The target was a type II toxin-antitoxin system mRNA interferase toxin of the RelE/StbE family, from the Patescibacteria group.

Target sequence: MKIAKSPSFKDSFEKRGNEKLKSALERRLKLFVDDPFHKWLHNHPLKGEYAGHRSINITGDYRAIYIPDGSGCAIFIEFGTHDQLYGK

Starting antibody Fv, numbered sequentially along each chain: VH: EVQLVESGGGLVQPGGSLRLSCAASGFTINDYSMHWVRQAPGKGLEWVASINAYYDLTSYADSVKGRFTISADTSKNTAYLQMNSLRAEDTAVYYCARDNLVVLGRGRRRPKLVLDYWGQGTLVTVSS VL: DIQMTQSPSSLSASVGDRVTITCRASQSIDNYLAWYQQKPGKAPKLLIYSASSLQSGVPSRFSGSRSGTDFTLTISSLQPEDFATYYCQQTDLGPLTFGQGTKVEIK

All structures and binding changes described here were computed from modelled interfaces, and none was measured.

The first candidate combined heavy Ser33 to Arg with heavy Leu104 to Ile and came out level with the starting design in the prediction. Ser33 had hydrogen-bonded to target Asp69, whereas arginine formed a salt bridge with it and bonded to its backbone. Heavy position 104 went from grazing the target to no lasting contact. Losses elsewhere, including contacts with target Ser71, may have offset the new charge pair, and neither swap was kept.

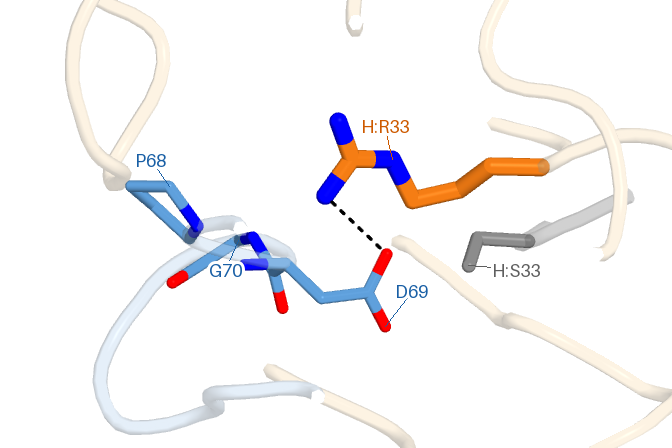
Heavy Ser33 to Arg, with the old side chain in gray, the new one in orange, and target Pro68, Asp69 and Gly70 in blue. Each close-up shows one of several predicted models, with close polar atoms joined by dashes; the description keeps to bonds found in a majority of the models.

With heavy Leu113 to Phe, the antibody was expected to be a far weaker binder than the starting design. This CDR-H3 leucine had rested against target Pro68, and the variant could not be placed reliably on the target. A rigid aromatic ring may have been too bulky for the space.

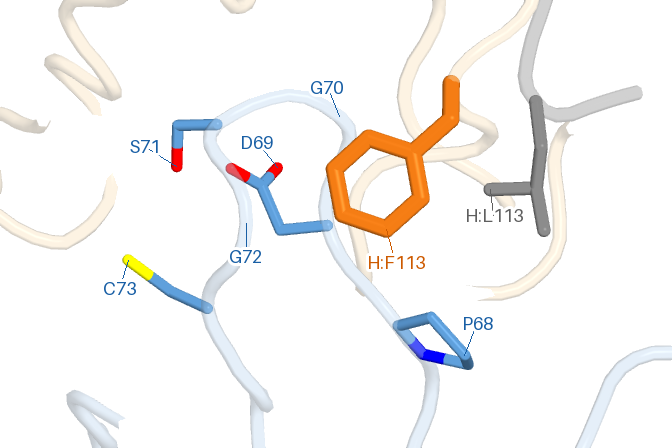
Heavy Leu113 to Phe, laid onto the earlier design's pose, with target Pro68 through Cys73.

Heavy Asp99 to Phe and light Ser52 to Thr together came out ahead in the prediction. Asp99, in CDR-H3, had only brushed target Gly70, while phenylalanine lay against both target Asp69 and Gly70. Heavy Arg110 also gained a hydrogen bond to the backbone of target Gly48. Light position 52 made no lasting contact in either form. Adding packing while removing a negative charge near an acidic target residue was a plausible explanation, although neither swap was tested alone. Both were carried forward in the best design so far.

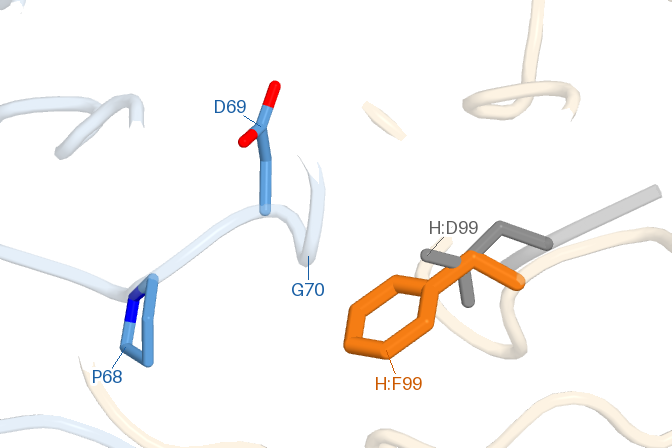
Heavy Asp99 to Phe beside target Pro68, Asp69 and Gly70.

A candidate pairing heavy Tyr55 to Asp with heavy Arg110 to Thr fell far behind that design in the prediction. Tyr55, in CDR-H2, had covered target Ala4, Ser6 and Ile75, and Arg110 had reached target Gly48 and Ala51. No dependable arrangement of the complex emerged. A small charged group probably made a poor substitute for the ring on this partly nonpolar patch, but losing the arginine could also have mattered.

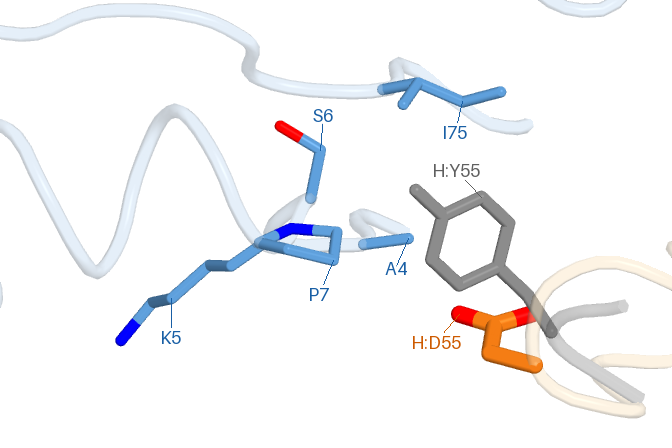
Heavy Tyr55 to Asp with target Ala4 through Pro7 and Ile75.

Heavy Tyr55 to Asn, made with heavy Arg109 to Ile, was expected to give a much weaker binder. Arg109 had only skimmed target Glu49, Ala51 and His53, and the variant's position on the target was too uncertain to read new contacts. The tyrosine's removal was common to this candidate and the previous one, which suggested that its broad ring mattered, without clearing either partner swap.

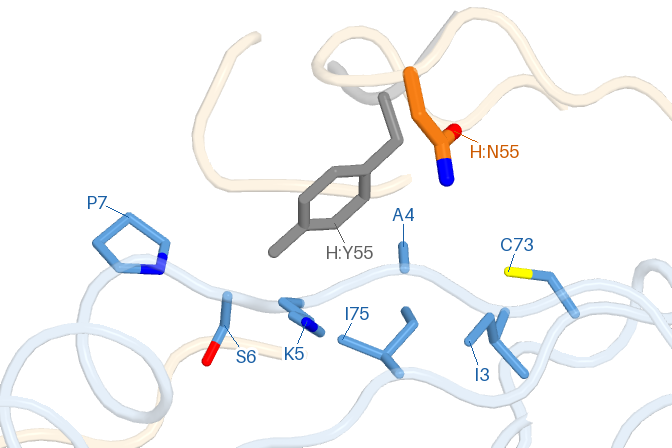
Heavy Tyr55 to Asn with target Ile3 through Pro7, Cys73 and Ile75.

Light Thr91 to Ser left predicted binding about where it was. Both side chains made only glancing contact with target Pro68, so the threonine's methyl group appeared to contribute little. Heavy Gly107 and Arg108 lost contacts with target His53 and Tyr50, respectively, at no evident cost. The best design so far stayed unchanged.

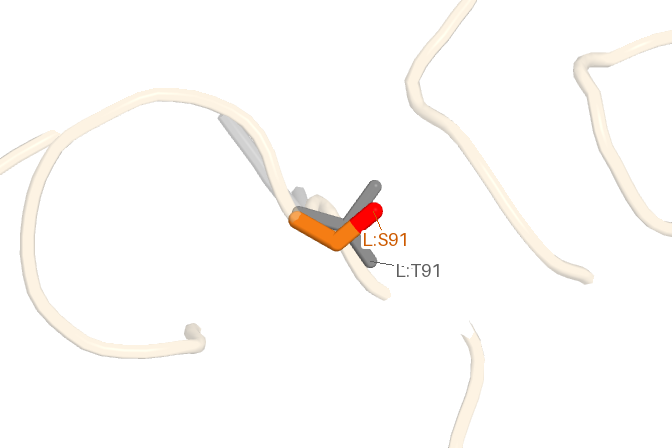
Light Thr91 to Ser, with no target residue close enough to be drawn.

Reversing a charge with heavy Arg109 to Glu produced a near tie in the prediction. The arginine's faint contacts disappeared, and glutamate found no steady partner. The side chain probably sat too far out for its charge to count, and the swap was not kept.

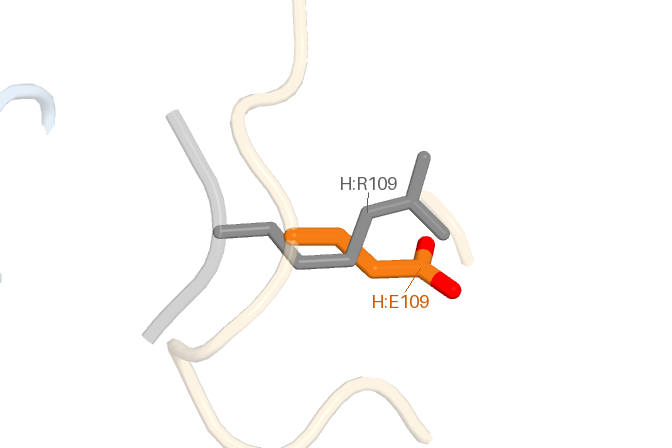
Heavy Arg109 to Glu, with no target residue within drawing range.

The candidate carrying heavy Tyr55 to Leu and heavy Leu104 to Asp was expected to be a weaker binder than the best design so far. Leucine at 55 still met target Ile75 but no longer covered Ala4 and Ser6. Aspartate at 104 gave up packing against target Pro7 and merely grazed Ser8, while heavy Asn52 lost its hydrogen bond to target Asp69. Leucine seemed to do only part of the tyrosine's job, though the cost could not be divided between the swaps.

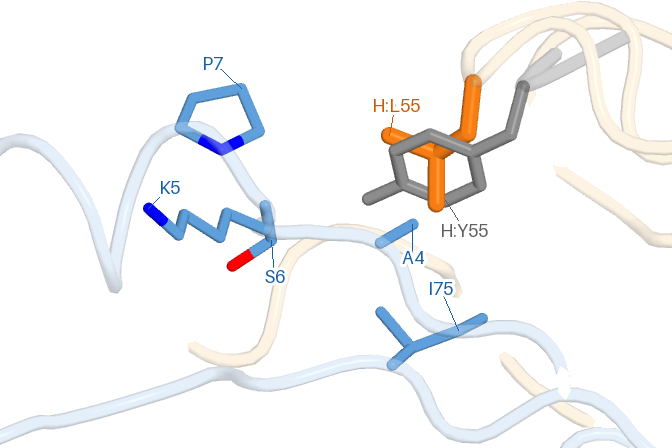
Heavy Tyr55 to Leu beside target Ala4 through Pro7 and Ile75.

Light Tyr32 to Asp with light Gly94 to Asn came out far behind in the prediction. Tyr32, in CDR-L1, had lain against target Gly52 and hydrogen-bonded to its backbone, while Gly94 had lightly touched target Met1 and Gly72. The variant yielded no trustworthy model of the complex. Aspartate may have lacked the ring's reach, or asparagine may have disturbed a loop shape that needed glycine.

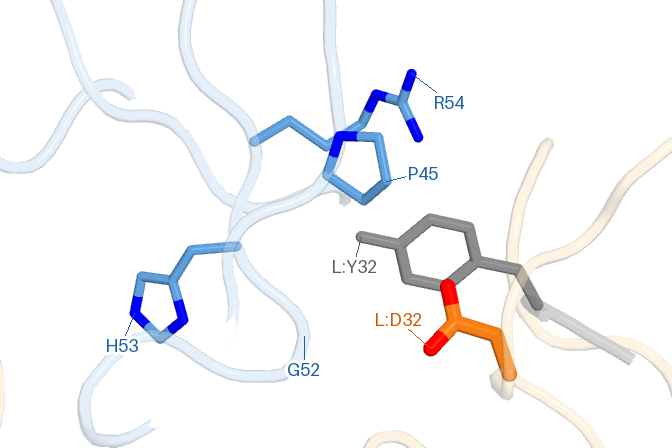
Light Tyr32 to Asp with target Pro45, Gly52, His53 and Arg54.

Heavy Leu113 to Ile was expected to make a weaker binder. In the best design so far, the leucine packed against target Gly52 and Ile67, whereas isoleucine only skimmed these and Pro68. The hydrogen bond from heavy Asn52 to target Asp69 also disappeared. Since both a larger ring and an isomer branched closer to the backbone had fared worse, this site appeared to need leucine's shape as well as its hydrophobicity.

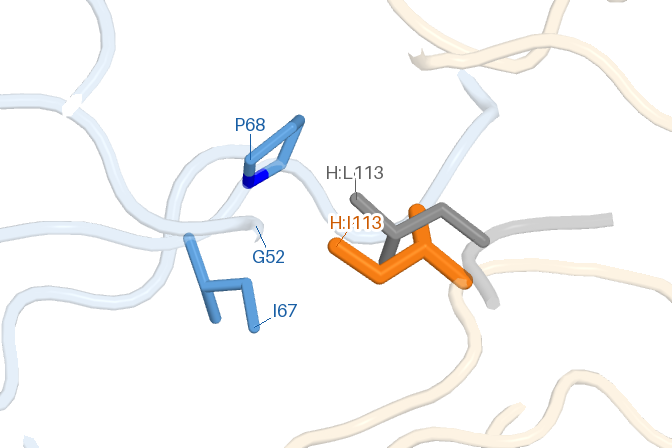
Heavy Leu113 to Ile near target Gly52, Ile67 and Pro68.

Swapping heavy Asn52 to Met made no appreciable difference to predicted binding. A hydrogen bond to target Asp69 gave way to packing against target Asp69, Cys73 and Ile75, while heavy Leu57 lost its contact with Cys73. This looked like an even exchange of polar for nonpolar contact, and the asparagine stayed.

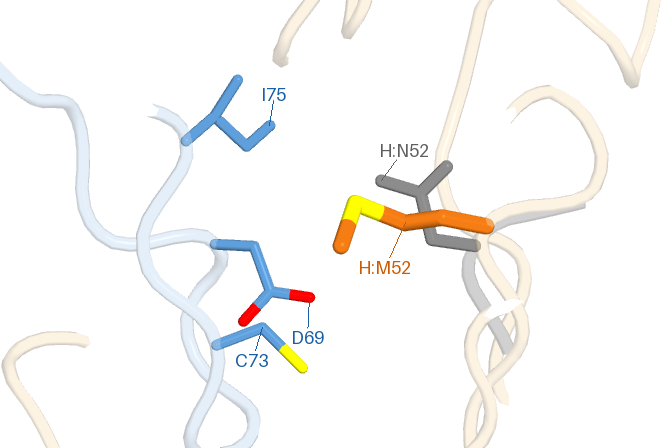
Heavy Asn52 to Met with target Asp69, Cys73 and Ile75.

Heavy Leu104 to Phe came out neither ahead nor behind in the prediction. Leucine had sat against target Pro7, which the larger ring scarcely reached. Elsewhere, heavy Arg108 lost its salt bridge with target Glu49, while heavy Ser50 gained a hydrogen bond to target Ser71 and heavy Val103 met target Ile75. These shifts may have balanced out, and the swap was dropped.

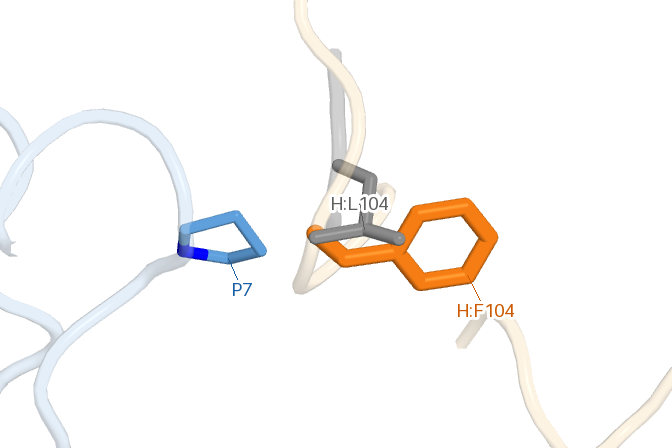
Heavy Leu104 to Phe beside target Pro7.

A candidate joining heavy Leu101 to Ala with light Thr91 to Ser was expected to be a stronger binder, and it became the best design so far. Leu101 had packed against target Ile67 and Asp69, but alanine only brushed Ile67 and Pro68, and light position 91 remained marginal. Heavy Ser50 gained a hydrogen bond to target Ser71, heavy Tyr54 replaced heavy Leu104 against target Pro7, and heavy Pro111 met target Gly52. Because the light swap alone had been neutral, the gain pointed to the alanine, by itself or with the serine. A smaller side chain may have let neighbouring loops settle, but its own contacts did not explain the result.

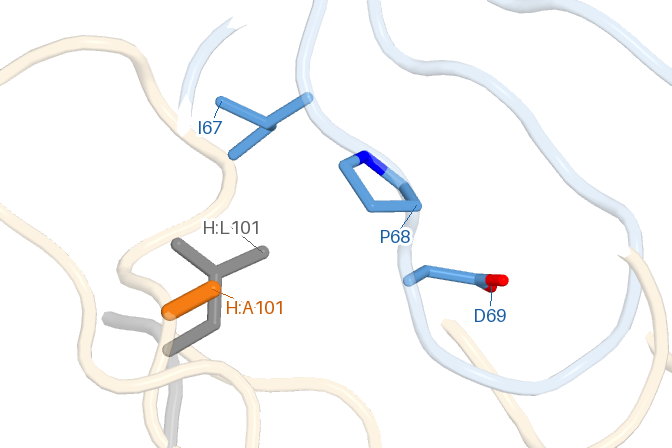
Heavy Leu101 to Ala with target Ile67, Pro68 and Asp69.

Light Asp30 to Pro and light Pro95 to Val roughly matched that design in the prediction. Position 30 lost its packing against target Pro45 and only grazed target Arg54, while valine at 95 turned a faint contact with target Ser71 into a firmer one. The loss and gain may have cancelled, and neither swap was retained.

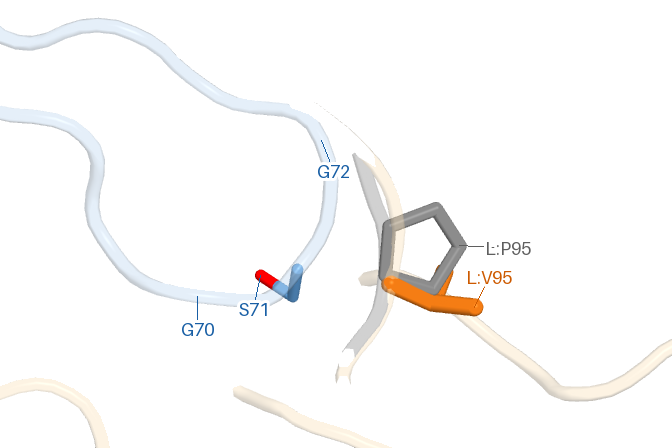
Light Pro95 to Val near target Gly70, Ser71 and Gly72.

Light Asp92 to Leu came out ahead in the prediction and was carried forward. The CDR-L3 aspartate had formed a salt bridge with target Arg54, whereas leucine packed against both that arginine and target Phe37. Arg54 still had polar partners, since light Asp30 took over the salt bridge and light Tyr32 hydrogen-bonded to it, as well as to the backbone of target Gly52. The swap thus appeared to add nonpolar contact without leaving the target's charge unpaired.

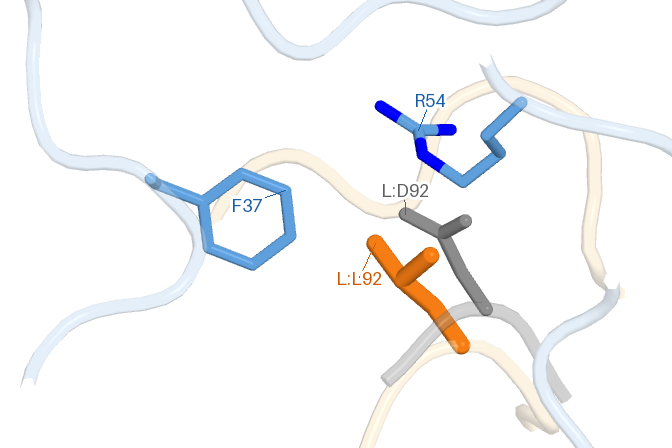
Light Asp92 to Leu beside target Phe37 and Arg54.

With heavy Asn52 to Ser and light Leu92 to Val, the antibody was expected to be a weaker binder than the best design so far. Asn52 by then only brushed target Ile75, and serine made similarly faint contact with target Asp69. The shorter valine hardly reached target Phe37 and Arg54, and light Tyr32 lost its hydrogen bond to Arg54. Reduced reach at light 92 was a reasonable explanation, although the serine's share was not tested separately.

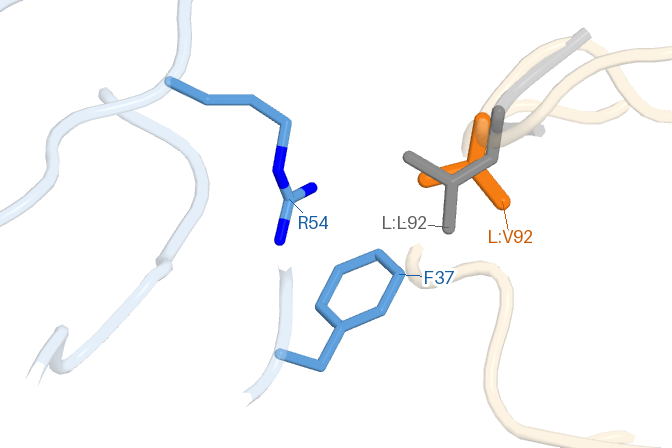
Light Leu92 to Val with target Phe37 and Arg54.

The best design overall carried heavy Asp99 to Phe, heavy Leu101 to Ala, light Ser52 to Thr, light Thr91 to Ser and light Asp92 to Leu. It was expected to be a far stronger binder than the starting antibody, and its interface was modelled with confidence.

Final sequence: VH: EVQLVESGGGLVQPGGSLRLSCAASGFTINDYSMHWVRQAPGKGLEWVASINAYYDLTSYADSVKGRFTISADTSKNTAYLQMNSLRAEDTAVYYCARFNAVVLGRGRRRPKLVLDYWGQGTLVTVSS VL: DIQMTQSPSSLSASVGDRVTITCRASQSIDNYLAWYQQKPGKAPKLLIYSATSLQSGVPSRFSGSRSGTDFTLTISSLQPEDFATYYCQQSLLGPLTFGQGTKVEIK

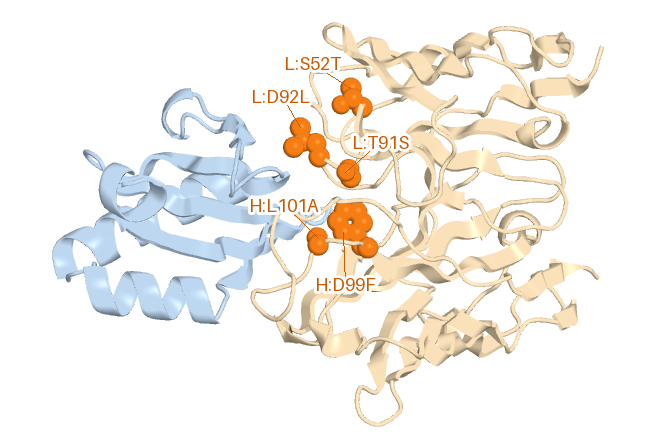
The whole final complex, with the target in pale blue, the binder in pale orange and the side chains that differ from the start as orange spheres.

Taken together, the predictions favored well-fitted nonpolar side chains supported by polar contacts. On the heavy chain, that meant tyrosine at 55 over target Ala4, Ser6 and Ile75, and leucine at 113 against target Gly52 and Pro68. They also favored phenylalanine at heavy 99 against target Asp69 and Gly70 and a small residue at heavy 101, each introduced alongside another swap. On the light chain, the preferred arrangement had leucine at 92 spanning target Phe37 and Arg54, with light Asp30 and Tyr32 supplying the arginine's polar partners.

The predictions argued against phenylalanine or isoleucine at heavy 113. With the caution due to paired swaps, they also argued against removing the rings at heavy 55 and light 32, replacing light Gly94, or shortening light Leu92. An added salt bridge at heavy 33, a charge reversal at heavy 109 and extra bulk at heavy 52 or 104 brought no predicted gain in the candidates tried.